# A nanobody against a bacterial CBS domain-containing protein

The starting design is a 112-residue nanobody that sits across a loop and an adjoining helix of its target, a bacterial CBS domain-containing protein. All structures and binding outcomes here are computed, and none has been measured.

Target sequence: MKTIKQLLKTKSSQIFSVPASTSVLDALHVMMEKNISALLIMESGQLLGIFTERDYARKIILQGKSSADTFLAEVMTGQPITISPDDHIEVCMEIMTNKHIRHLPVVNETGVIGMVSIGDVVKFIIEDQKLTISQLESYISS

Starting nanobody: EVQLVESGGGLVQAGGSLRLSCVASGITIRDHIFAWYRQPPGNERDWVATILDDKTFYADSVKGRFTVSRDNAKNTLYLQMNSLEPEDTATYYCWDYNAGIWGQGTLVTVSS

Structure prediction before any mutation:
Amino acid sequence: MKTIKQLLKTKSSQIFSVPASTSVLDALHVMMEKNISALLIMESGQLLGIFTERDYARKIILQGKSSADTFLAEVMTGQPITISPDDHIEVCMEIMTNKHIRHLPVVNETGVIGMVSIGDVVKFIIEDQKLTISQLESYISS
Amino acid sequence: EVQLVESGGGLVQAGGSLRLSCVASGITIRDHIFAWYRQPPGNERDWVATILDDKTFYADSVKGRFTVSRDNAKNTLYLQMNSLEPEDTATYYCWDYNAGIWGQGTLVTVSS
Repeated sequence: MKTIKQLLKTKSSQIFSVPASTSVLDALHVMMEKNISALLIMESGQLLGIFTERDYARKIILQGKSSADTFLAEVMTGQPITISPDDHIEVCMEIMTNKHIRHLPVVNETGVIGMVSIGDVVKFIIEDQKLTISQLESYISS
Repeated sequence: EVQLVESGGGLVQAGGSLRLSCVASGITIRDHIFAWYRQPPGNERDWVATILDDKTFYADSVKGRFTVSRDNAKNTLYLQMNSLEPEDTATYYCWDYNAGIWGQGTLVTVSS
């Protein structure tokens, strides 16, 4: 079984975050510039929340709010569900599917060490299966 | 101050049973997602069981032997461990996915 720690090794270690006082518009610009669909809200190393494109659709656009005049503190998902680097991928998938979440911050004793999307999970599983098939093919052909 | 405190560990003979408790303070466990993990001596932490709403999930190595449950009135998570094997020897931790915190752990030693 594969862990979140192993998944994190296959992707960029960069963590993108902004303070809760950030406007939704500025947050969207950061997400566009970094090509990410979710943004961590952090202050002084502490995780405060998460903001996603899904939050934007549901909490700003559908509620008729202005992105320039709305701040992340008002619309972010506070106290988000988090996962451990020691969690197995299957547990992560169960949380995502049962709680209808597409992004989970990864937290250990030192704080936030990354974030995992459902796309990351799917890509990791596909790549791991491709590696296994290749290894079996090589063993058979040796 | 948010804390999880495990208890109920100890020395037990192979084939025996133990029930571990994880008492939460500073939070209410209702609707939180919890897991039990274990760390065998000299090894990495390994997943044991998760409770999510009314659903429970188990590692293959413990399925059919271990049962996770909760009592919201006592703010306590339980792990019932039956048919214990020496390979179950580890420090057992509870983890709260919503609060992002670990307990301090309780040691279970299974003798042959």

Residues are numbered sequentially along each chain, without an antibody numbering scheme. In the binder's CDR3, Tyr97 hydrogen-bonds to Thr82 and Asp87 of the target loop, while Trp95 rests on the target's Ser84. Ile33 in CDR1 and Leu52 and Phe57 in CDR2 cover the helix, and Asp53 forms a salt bridge with its Lys99. From the framework, Tyr37, Arg45 and Trp47 meet the target's Asp87, Glu109 and His88, respectively.

Each step makes one or more replacements in the best binder so far, the incumbent, and is judged against it.

## CDR3 and the target loop

It seems from the prediction that Lys55→Thr and Tyr97→Asn, placed together in the starting design, are very unfavorable to binding. Lys55 only grazes the target's Asn98, whereas Tyr97 adds to its hydrogen bonds by packing against the target's Ile83, Asp87, Val91 and Ile95. The variant has no reliable docked position. Losing the ring is the likelier cause, but this step cannot separate the replacements.

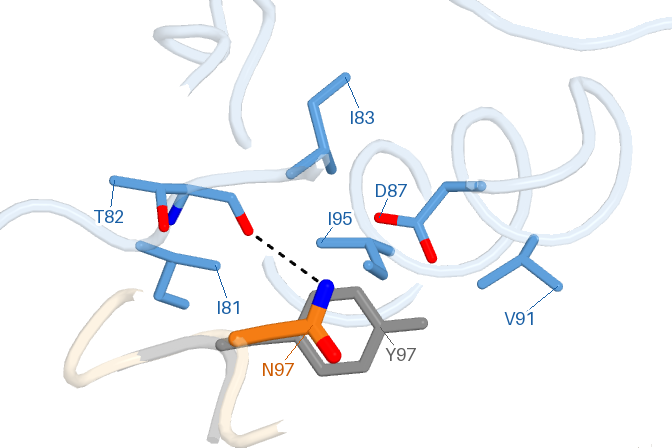
Tyr97→Asn beside Thr82, Ile83, Asp87 and Ile95, with the old side chain gray, the new one orange and target residues blue. Dashes in these pictures mark polar contacts in a single prediction; only those that persist from model to model count as bonds in the text.

Modeling suggests that with Tyr97→Gly alone, the binder loses much of its affinity. Again no dependable pose emerges. Glycine can still make backbone hydrogen bonds, so the inference is that a side chain is needed to fill the space between loop and helix and steady the backbone against the target's Thr82.

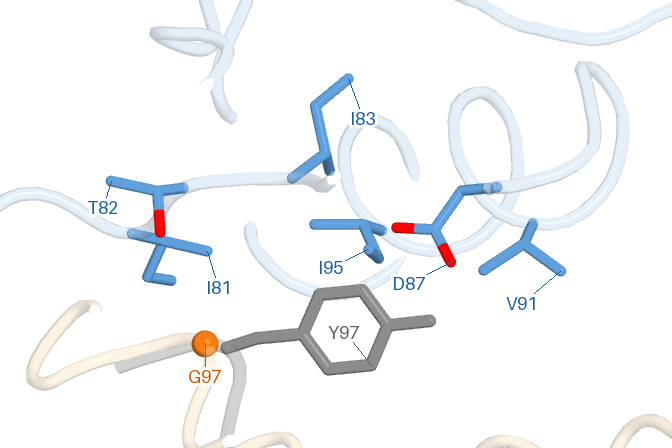
Tyr97→Gly with target Thr82, Ile83, Asp87 and Ile95.

## CDR1 and CDR2 on the helix

The takeaway for Ile33→Pro is that predicted binding holds steady. Isoleucine packs against the target's Ile81, Ile95 and Lys99, while proline merely brushes Ile81 and Lys99. Close packing here appears dispensable, or perhaps proline's rigidity compensates. The incumbent keeps Ile33.

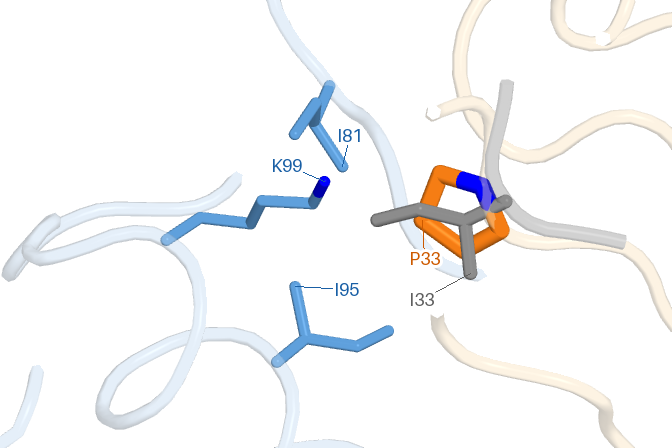
Ile33→Pro with target Ile81, Ile95 and Lys99.

Under Phe57→Leu, predicted binding is better. Phenylalanine lies against the target's Glu94, and leucine keeps that contact while also reaching Val91. A smaller, branched side chain probably fits this part of the helix better than a flat ring. Leu57 enters the incumbent.

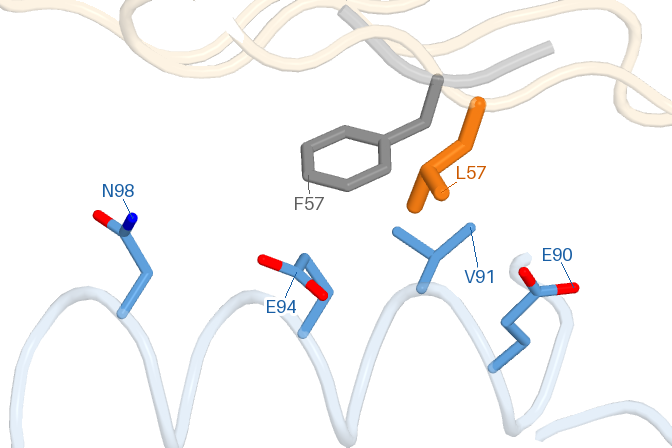
Phe57→Leu with target Glu90, Val91, Glu94 and Asn98.

## Around the target's Ile81, Ile95 and Asn98

For the binder's Asn98→Phe, the computed affinity falls far below the incumbent's. The asparagine only skims the target's Pro80 and Ile81, yet with phenylalanine the binder finds no convincing pose. Such light contacts do not explain the loss, though a bulky ring might crowd the target loop or distort CDR3.

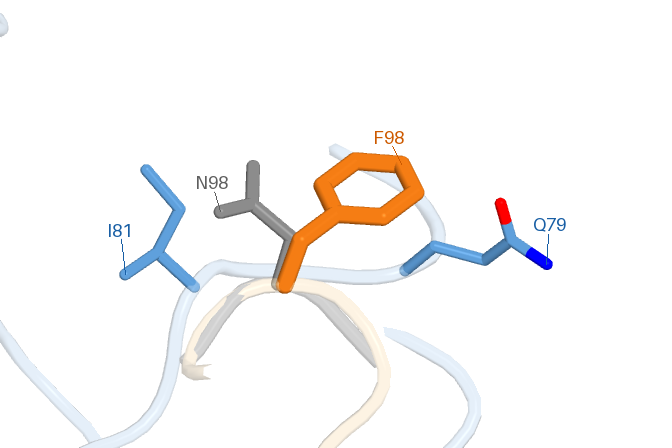
Binder Asn98→Phe laid onto the earlier pose, with target Gln79 and Ile81.

Ile33→Lys, placed in the incumbent, is predicted to be highly unfavorable. The packing against the target's Ile81, Ile95 and Lys99 gives way to an uncertain pose. Since proline is tolerated, lost packing alone is a weak explanation. More likely, a long, positively charged side chain is unwelcome beside nonpolar residues and another lysine.

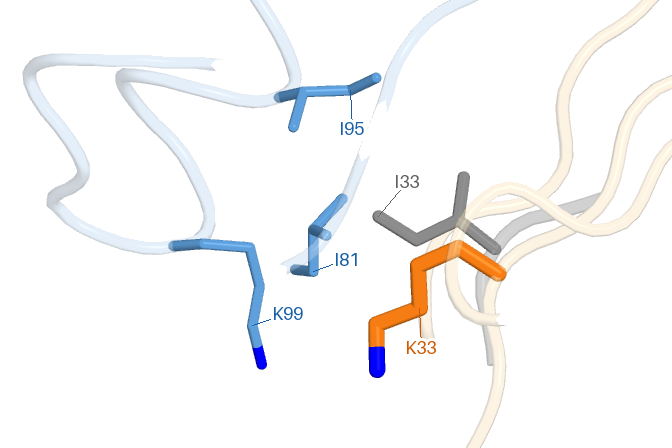
Ile33→Lys with target Ile81, Ile95 and Lys99.

Modeling indicates that Tyr97→Leu costs the binder a great deal of affinity, and the complex cannot be placed with confidence. Leucine could in principle cover the target's Ile83, Val91 and Ile95, but it lacks tyrosine's flat shape and polar group. Hydrophobic bulk alone seems insufficient here.

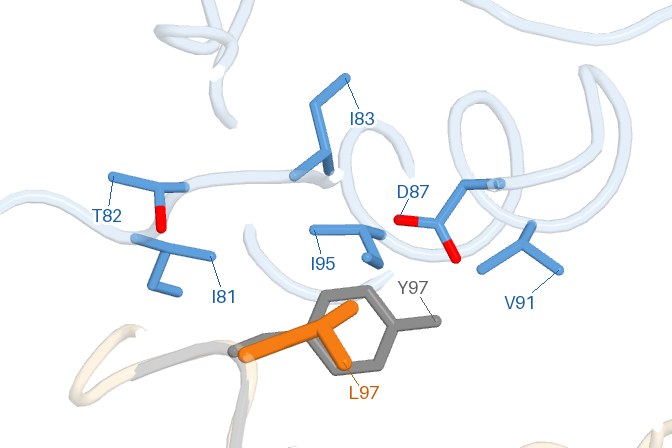
Tyr97→Leu laid onto the earlier pose, with target Thr82, Ile83, Asp87 and Ile95.

With Leu52→Lys, expected binding deteriorates sharply. In the incumbent, Leu52 lies against the target's Glu94, Ile95 and Asn98, while the lysine variant has no settled pose. Although Glu94 offers an opposite charge, burying lysine against Ile95 probably costs more than any pairing could return.

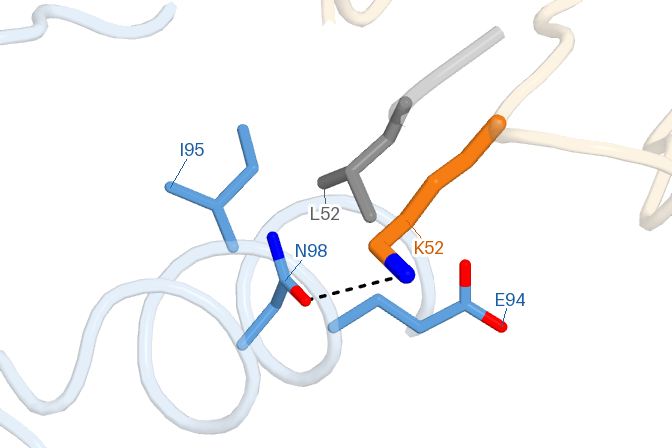
Leu52→Lys with target Glu94, Ile95 and Asn98.

Under Asp31→Asn and Leu52→Ile together, modeled binding is better. Position 31 stays in glancing contact with the target's Lys99, and Ile52 meets the same Glu94, Ile95 and Asn98 as leucine. The binder's Tyr37 even loses a hydrogen bond to the backbone of the target's Asp87. These contacts do not account for the gain, and neither replacement can be credited alone. Both are carried forward.

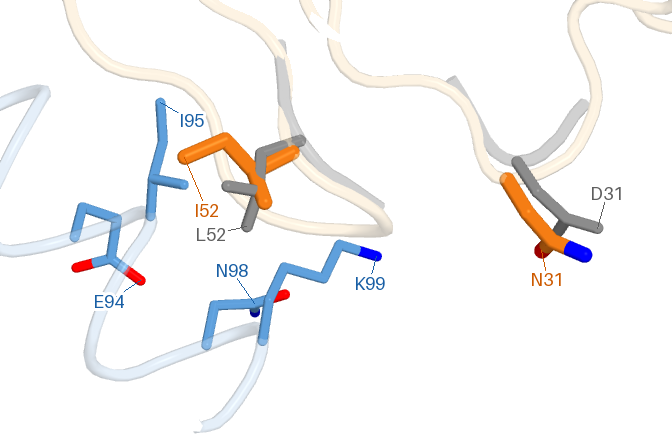
Leu52→Ile and Asp31→Asn with target Glu94, Ile95, Asn98 and Lys99.

## The edges and center of the interface

Pairing Lys55→Gly with the binder's Asn98→Gln brings a steep predicted decline from the incumbent. By now Lys55 packs against the target's Glu94 and forms a salt bridge with it, and glycine keeps no stable contact. Gln98 packs on the target's Ile81, where asparagine only brushes Gln79, Pro80 and Ile81. The lost salt bridge is a plausible cause, but glutamine may contribute.

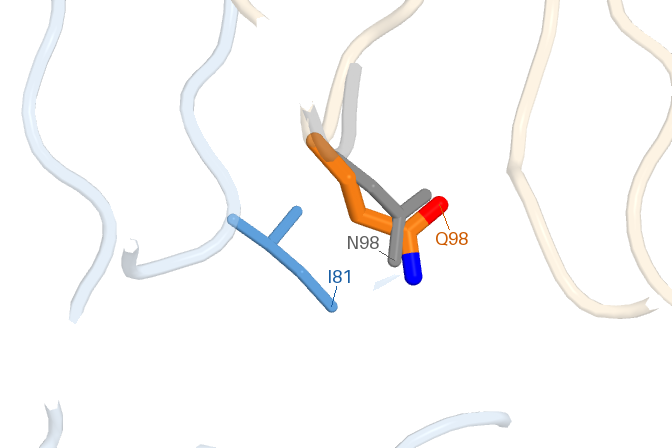
Binder Asn98→Gln with target Ile81.

It appears that Thr50→Phe is strongly unfavorable to computed binding. Threonine packs on the target's Val91, and phenylalanine extends to Glu94 and Ile95 as well. Its neighbors shift: the binder's Ile52 leaves Ile95 and picks up Lys99, and Leu57 gains the target's Glu90. The ring probably displaces packing that already fits, so touching more of the target need not help.

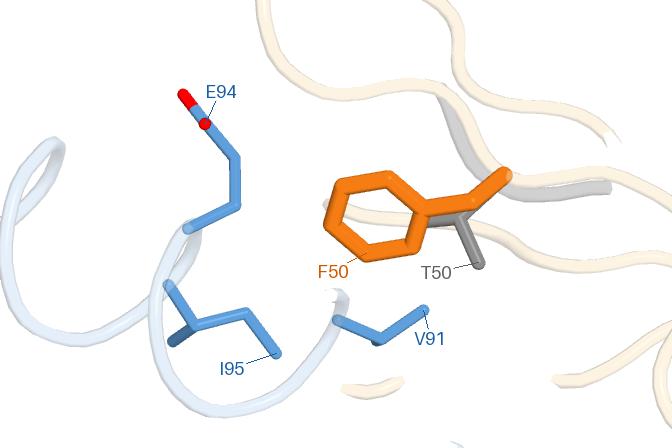
Thr50→Phe with target Val91, Glu94 and Ile95.

## Position 97 and the target's Thr82

Modeling suggests that Tyr97→Thr leaves the binder with far less affinity. Threonine packs on the target's Thr82 and keeps a backbone hydrogen bond to it. However, the backbone-to-backbone bond disappears, along with the contacts to the target's Ile83, Asp87, Val91 and Ile95. This side chain seems too short to span the site.

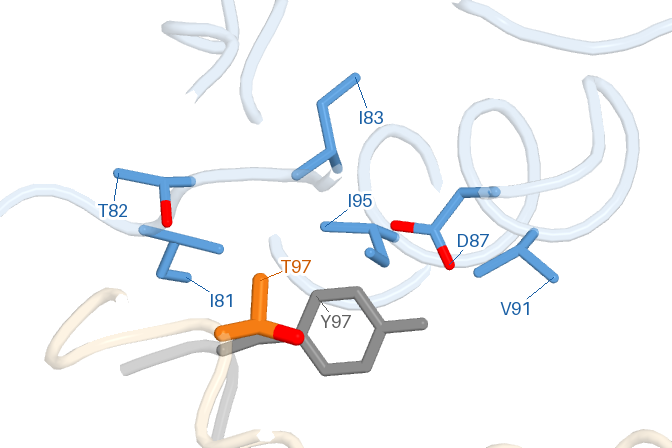
Tyr97→Thr with target Thr82, Ile83, Asp87 and Ile95.

The upshot of Tyr97→His is that predicted binding improves. Histidine keeps tyrosine's backbone hydrogen bonds to the target's Thr82 and its packing on Ile83 and Ile95, and adds a side-chain hydrogen bond to the Thr82 backbone. It gives up Val91 and Asp87, so tyrosine's bond to Asp87 is evidently dispensable. Meanwhile the binder's Tyr37 gains packing on the target's Ser84 and Asp87, and Trp95 on Ser84.

A flat ring with a polar group distinguishes histidine and tyrosine from the other residues tried here, and the smaller ring may let its neighbors settle closer. His97 joins the incumbent.

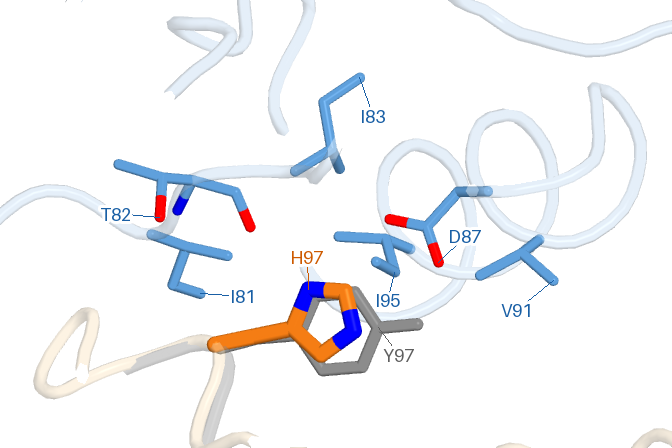
Tyr97→His with target Thr82, Ile83, Asp87 and Ile95.

## Packing along the helix

Under Asn31→Asp and Leu57→Tyr, binding is predicted to be much worse. Position 31 still just grazes the target's Lys99. Tyr57 packs on the target's Glu94 and hydrogen-bonds to it but loses leucine's contact with Val91, and the binder's Lys55 stops packing on Glu94. This echoes the earlier preference for leucine over a ring, although the return to Asp31 may share the blame.

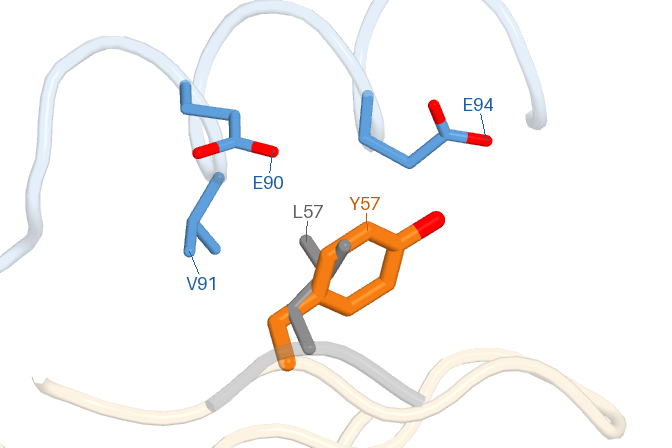
Leu57→Tyr with target Glu90, Val91 and Glu94.

Combining Ile33→Leu with Ile52→Leu puts the computed affinity far below the incumbent's. Leu33 retains the target's Ile81, Ile95 and Lys99, but Leu52 keeps only Glu94, losing Ile95 and Asn98. Isoleucine branches closer to the backbone than leucine, which may matter for the fit. Leu52 does reach those residues in earlier designs, so the loss may depend on the combination.

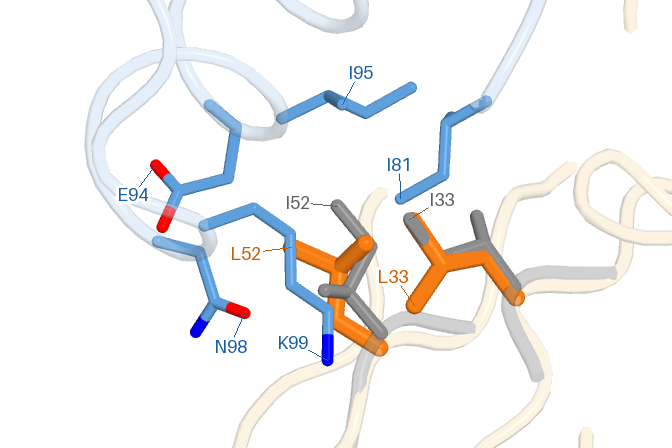
Ile33→Leu and Ile52→Leu with target Ile81, Glu94, Ile95, Asn98 and Lys99.

Leu57→Trp, introduced into the incumbent, looks very unfavorable to predicted binding. Like phenylalanine and tyrosine, tryptophan meets the target's Glu94 but misses Val91. The binder's Tyr37 also loses its packing on the target's Ser84 and Asp87, suggesting that the large ring shifts how the whole nanobody sits.

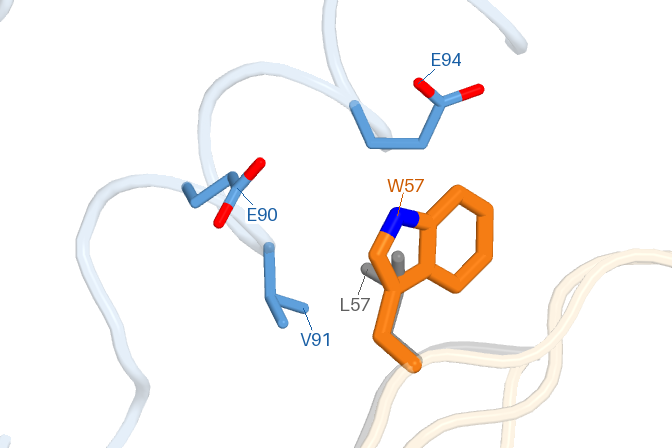
Leu57→Trp with target Glu90, Val91 and Glu94.

## The complex as a whole

The best design overall carries Asp31→Asn, Leu52→Ile, Phe57→Leu and Tyr97→His. Its predicted binding is far better than the starting design's, and its interface is modeled with confidence.

Final nanobody: EVQLVESGGGLVQAGGSLRLSCVASGITIRNHIFAWYRQPPGNERDWVATIIDDKTLYADSVKGRFTVSRDNAKNTLYLQMNSLEPEDTATYYCWDHNAGIWGQGTLVTVSS

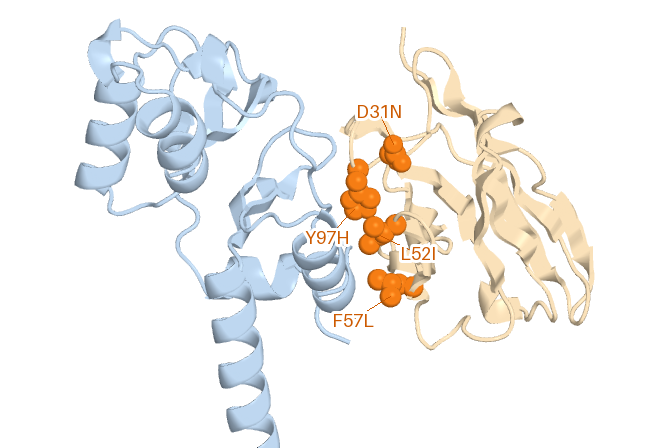
The final complex, with the target pale blue, the binder pale orange and side chains that differ from the start as orange spheres.

## What the target wants from a binder

At the target loop, the predictions favor a flat, polar ring at binder position 97, preferably histidine, bonding to Thr82 and packing on Ile83 and Ile95. Along the helix they favor modestly sized, uncharged side chains: leucine at 57 and threonine at 50 against Val91, isoleucine at 52 against Ile95, and isoleucine or proline at 33. The support for Ile52, like that for Asn31, comes from paired replacements.

Around this core, the modeled complex pairs the binder's Lys55 with the target's Glu94, Asp53 with Lys99, Glu44 with Lys5, and Arg45 with Asp86 and Glu109. The binder's Tyr37, Trp47 and Trp95 add aromatic packing. No step tests any of these residues alone.

The predictions argue against lysine at binder positions 33 and 52, large rings at 50, 57 and 98, and small or purely aliphatic residues at 97. Overall, they favor side chains that fit the available space without displacing their neighbors.